Student: The target is the co-chaperone DjlA N-terminal domain-containing protein from Lentisphaerota.

Target sequence: MELADPKVIYADILIALANADDIVDPREREMLDGIFTQMGLGEETVAKLWLTPRTLDVAEALLKDITDARFKRCLLKDCYLLAYADEDIEPGESKFIKAMQGASGLDDDVVDAIGEWVETAVAQQRKAAELFE

Starting nanobody, numbered sequentially: DVQLVESGGGLVQPGGSLRLSCAASESISVLNSMAWYRQGPGEQRELVAVIRPFDNLRYADSVKGRFTISRDNAKNMVYLLMSNLRPEDTAVYYCNRLHGGPWGQGTQVTVSS

Tutor: The structures and binding effects here, however plausible, are computed rather than measured.

Student: Evaluate how F54H in the binder's CDR2 affects binding.

Tutor: It probably underperforms the start, which remains the running best. F54 packs against target Y80, A83, I89 and I97, whereas the histidine design has no reliable pose. This greasy patch likely disfavors a more polar ring.

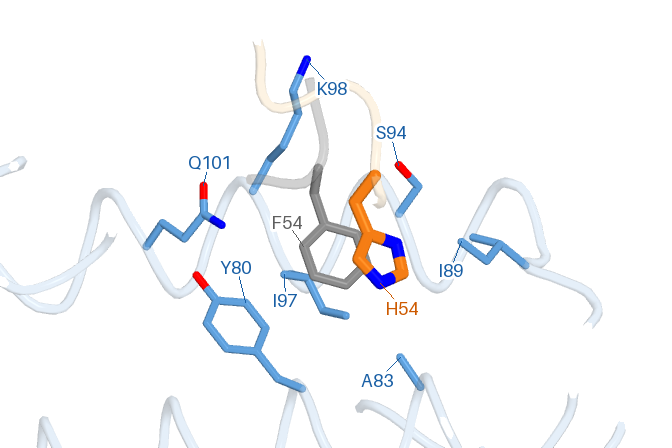
F54H near target Y80, I89 and I97, with the old side chain gray, the new orange and target residues blue. Dashes in these pictures mark polar contacts in a single prediction; the text counts only contacts that most of the models share.

Student: Should I expect S29T with N32D, in CDR1, to change binding?

Tutor: Yes, for the worse, by prediction. Both original residues hydrogen-bond to target E119, and S29 also rests on Y84. No convincing pose remains. Aspartate may repel E119, but neither edit is tested alone.

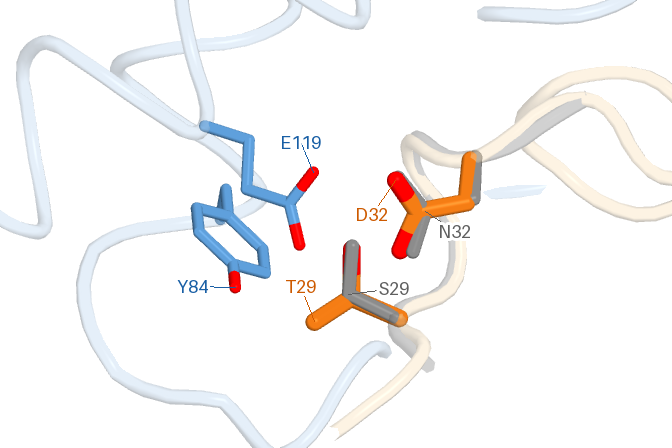
S29T and N32D on the earlier pose, near target Y84 and E119.

Student: Does F54Q make the binder stick better?

Tutor: No, predicted binding is worse, and the pose is uncertain. Like histidine, glutamine brings polarity to the target's hydrophobic patch, and it has no ring for packing.

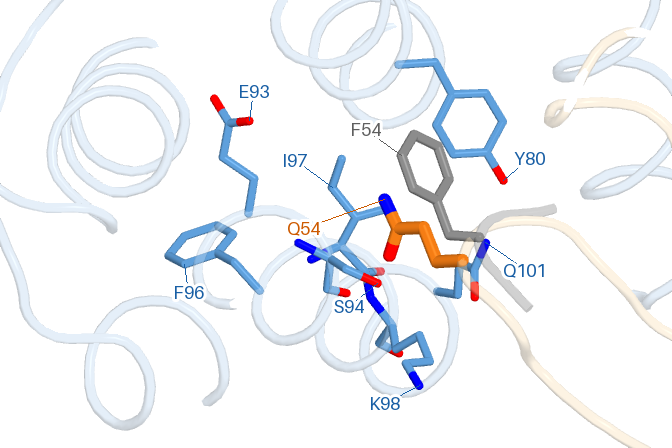
F54Q on the earlier pose, near target Y80, I97 and K98.

Student: How would N56R, in CDR2, change the interaction?

Tutor: It is predicted to strengthen it greatly, becoming the running best. N56 hydrogen-bonds to target Q101; arginine forms salt bridges with D108 and D112 and packs on V111 and D112. Its long, positive side chain appears to suit this acidic stretch.

The pose also shifts. Binder L31 trades packing on target Y80 for I89, while binder S29 and V30 leave target Y84. New backbone hydrogen bonds link binder L31 to Y84 and binder S33 to E119.

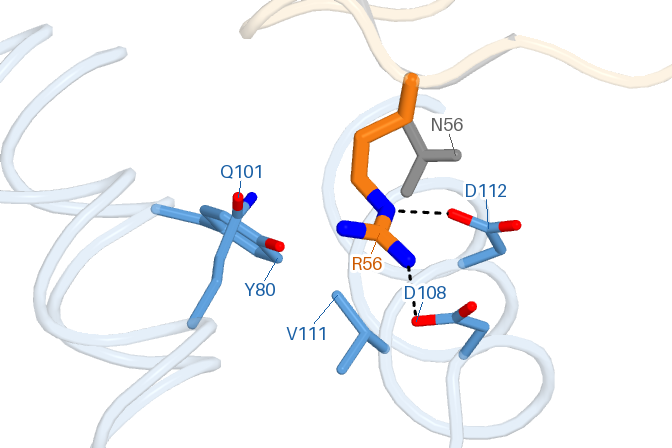
N56R near target D108, V111 and D112, with the old binder laid onto the new pose.

Student: Does R52V with R56I, both in CDR2, help or hurt?

Tutor: It hurts predicted binding badly. R52 packs on target D112 and pairs with E116, while R56 pairs with D108 and D112. Without them, no dependable pose emerges. Losing both charges beside an acidic surface is a likely cause, though their shares are unclear.

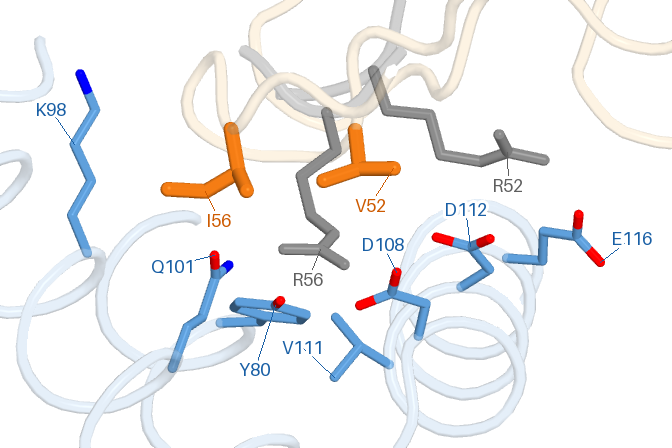
R56I and R52V near target D108, D112 and E116.

Student: Tell me whether R56K binds better or worse than the running best.

Tutor: Much worse, in the prediction, with no credible pose. Lysine keeps the charge, so charge alone seems insufficient. Arginine's broad, flat tip may be what engages both target aspartates.

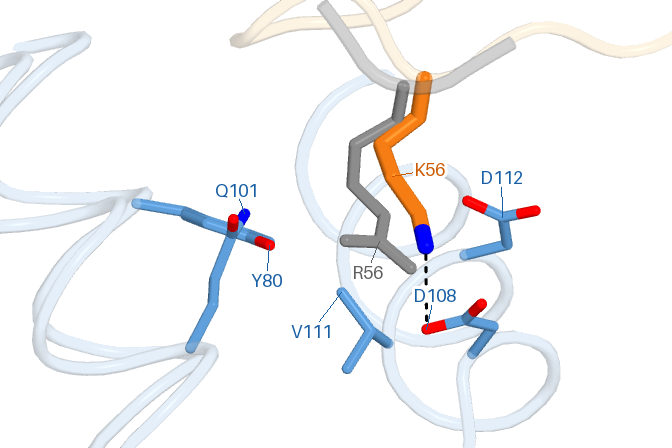
R56K near target D108, V111 and D112.

Student: Evaluate S29E, in CDR1, against the running best.

Tutor: It probably matches it, so S29 stays. Serine only grazes target E87, while glutamate forms a salt bridge with R126. That pair may be too exposed to water to add much.

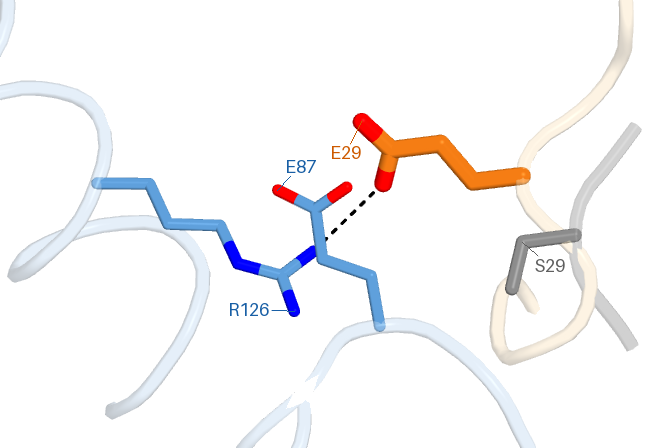
S29E near target E87 and R126.

Student: Should I expect P53L with R56N, in CDR2, to leave binding intact?

Tutor: No, expect it to weaken. Proline merely brushes target Y84 and E119, whereas leucine packs on Y80, G115 and E119. But N56 gives up arginine's salt bridges for the earlier hydrogen bond to target Q101, which probably outweighs any packing gain.

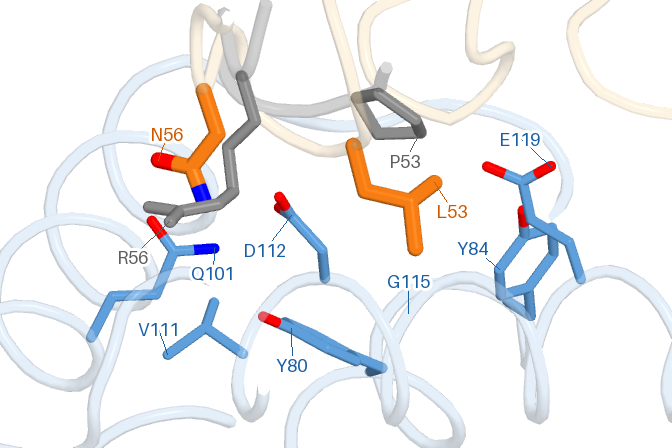
R56N and P53L near target Y80, Q101, D112 and E119.

Student: Does R52L in CDR2, with L98R in CDR3, make it stick better?

Tutor: Yes, predicted binding improves, and both edits join the running best. L52 loses the salt bridge to target E116 but packs on it and on D112. Binder residue 98 hardly reaches E116 before or after. Meanwhile, binder P53 gains packing on target E119, and binder H99 on E119 and T120. A snugger fit may explain the gain, but neither edit can be credited alone.

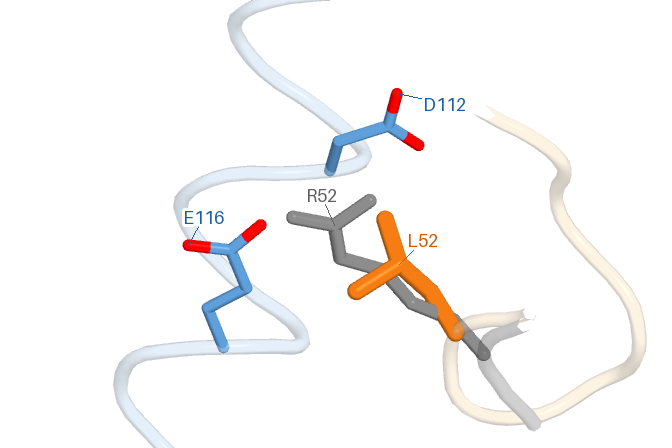
R52L near target D112 and E116.

Student: How would H99N, in CDR3, change the interaction?

Tutor: It likely wouldn't change its strength, so H99 stays. Histidine lies against target E119 and T120, while asparagine makes no lasting contact. That packing therefore seems dispensable.

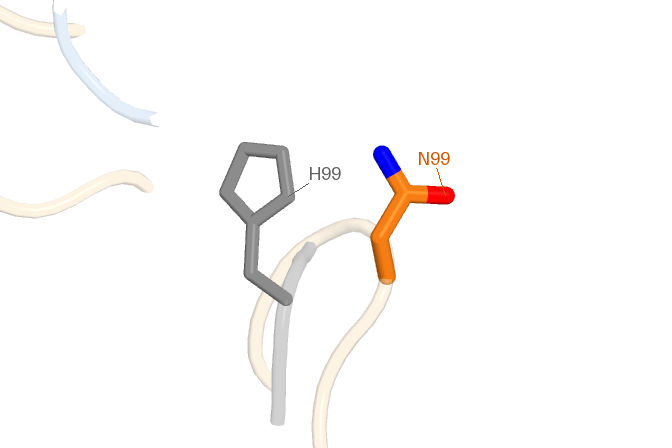
H99N, with the old binder laid onto the new pose and no target residue close enough to draw.

Student: Does V30Y in CDR1, with F54I in CDR2, help or hurt?

Tutor: It is predicted to hurt. Y30 keeps valine's contact with target I89 and adds S94. I54 retains target Y80, I97 and K98 and gains Q101, but loses A83, I89 and S94. Binder P53 picks up target G115, and binder R56 loses Q101. Isoleucine may fill the patch less well than phenylalanine, though V30Y could also be responsible.

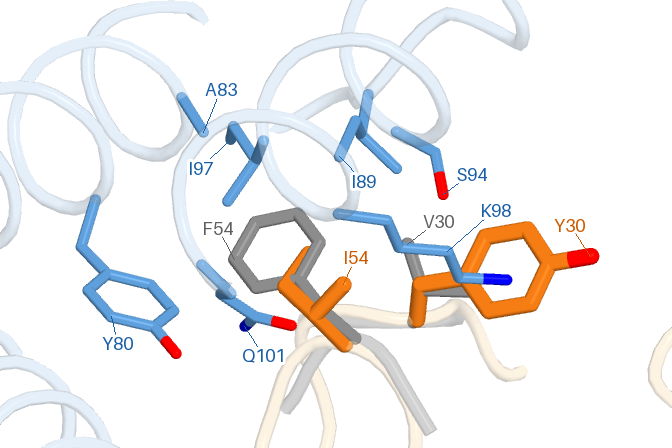
F54I and V30Y near target Y80, I89, S94 and I97.

Student: Tell me whether R58N, in CDR2, binds better or worse.

Tutor: Neither; predicted binding looks about equal, so R58 stays. Arginine forms salt bridges with target D109 and D112, while asparagine just skims D112, and binder R56 again loses target Q101. These bridges apparently matter little.

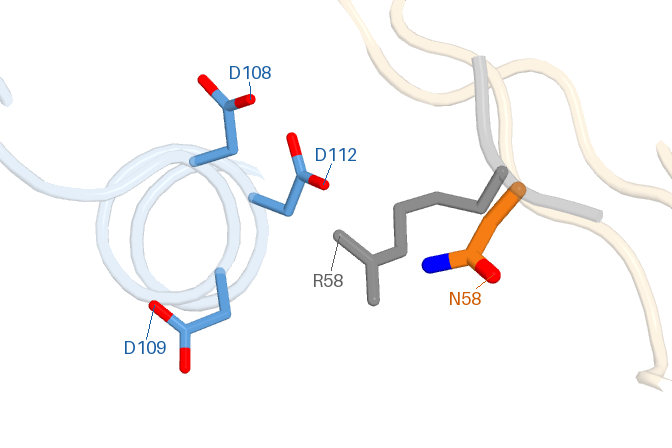
R58N near target D108, D109 and D112.

Student: Evaluate R58Y against the running best.

Tutor: It probably underperforms it by a wide margin. Tyrosine holds no stable target contact. Asparagine loses the same salt bridges harmlessly, so the contacts don't explain this; the bulky ring may be hard to accommodate.

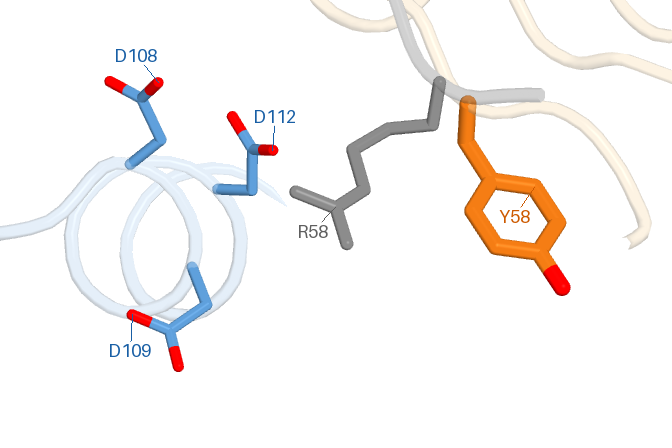
R58Y near target D108, D109 and D112.

Student: Should I expect S33Q, in CDR1, to change binding?

Tutor: Yes, expect it to be far worse. S33 hydrogen-bonds to target E119 through both backbone and side chain, while the glutamine design has no trustworthy pose. A longer side chain may prevent that close approach.

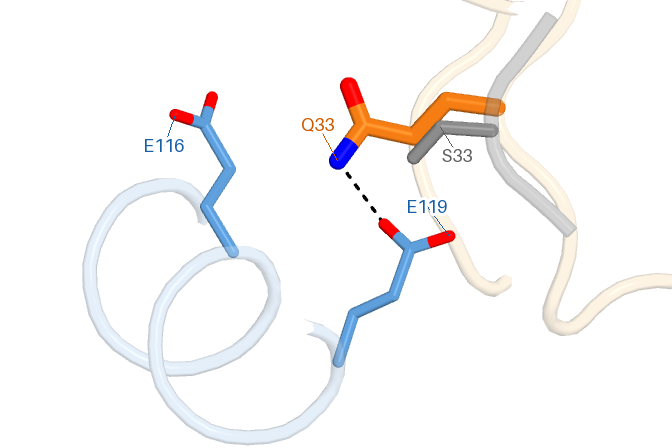
S33Q near target E116 and E119.

Student: Does P53I, in CDR2, make it stick better?

Tutor: Yes, predicted binding improves, and the edit is kept. Proline packs only on target E119; isoleucine also reaches Y80 and G115. It plausibly fills the space over that glycine, which has no side chain. Leucine makes the same contacts, supporting the idea that R56N drives that earlier decline.

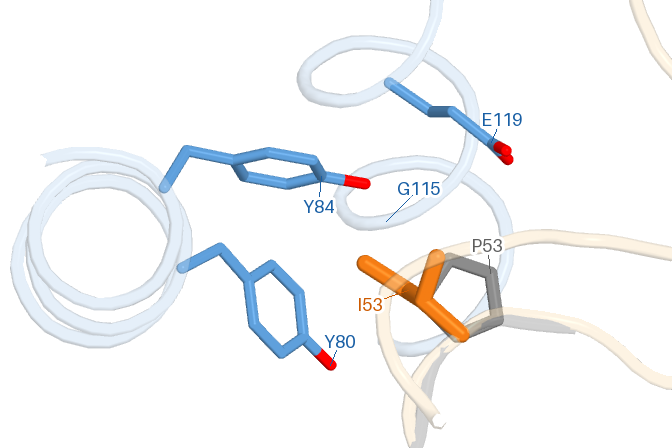
P53I near target Y80, G115 and E119.

Student: Which design is best overall?

Tutor: The one carrying R52L, P53I, N56R and L98R. Its predicted binding is far better than the start's, with moderate confidence in the interface.

Final sequence: DVQLVESGGGLVQPGGSLRLSCAASESISVLNSMAWYRQGPGEQRELVAVILIFDRLRYADSVKGRFTISRDNAKNMVYLLMSNLRPEDTAVYYCNRRHGGPWGQGTQVTVSS

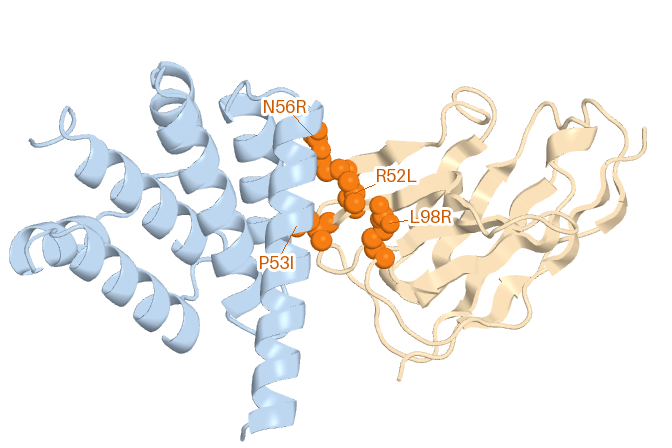
The final complex, with the target pale blue, the binder pale orange and side chains that differ from the start as orange spheres.

Student: What does this target want from a binder?

Tutor: The predictions favor arginine at binder position 56, facing target D108 and D112, and phenylalanine at 54, against Y80, I89 and I97. They also favor isoleucine at 53, over target G115, and a small serine at 33, hydrogen-bonding to E119. Binder V30 and L31 add hydrophobic cover on target I89, and L52 is favored together with R98.

They disfavor polar replacements at binder position 54, lysine or asparagine at 56, glutamine at 33 and tyrosine at 58. Salt bridges from 29 or 58 and packing from 99 appear optional.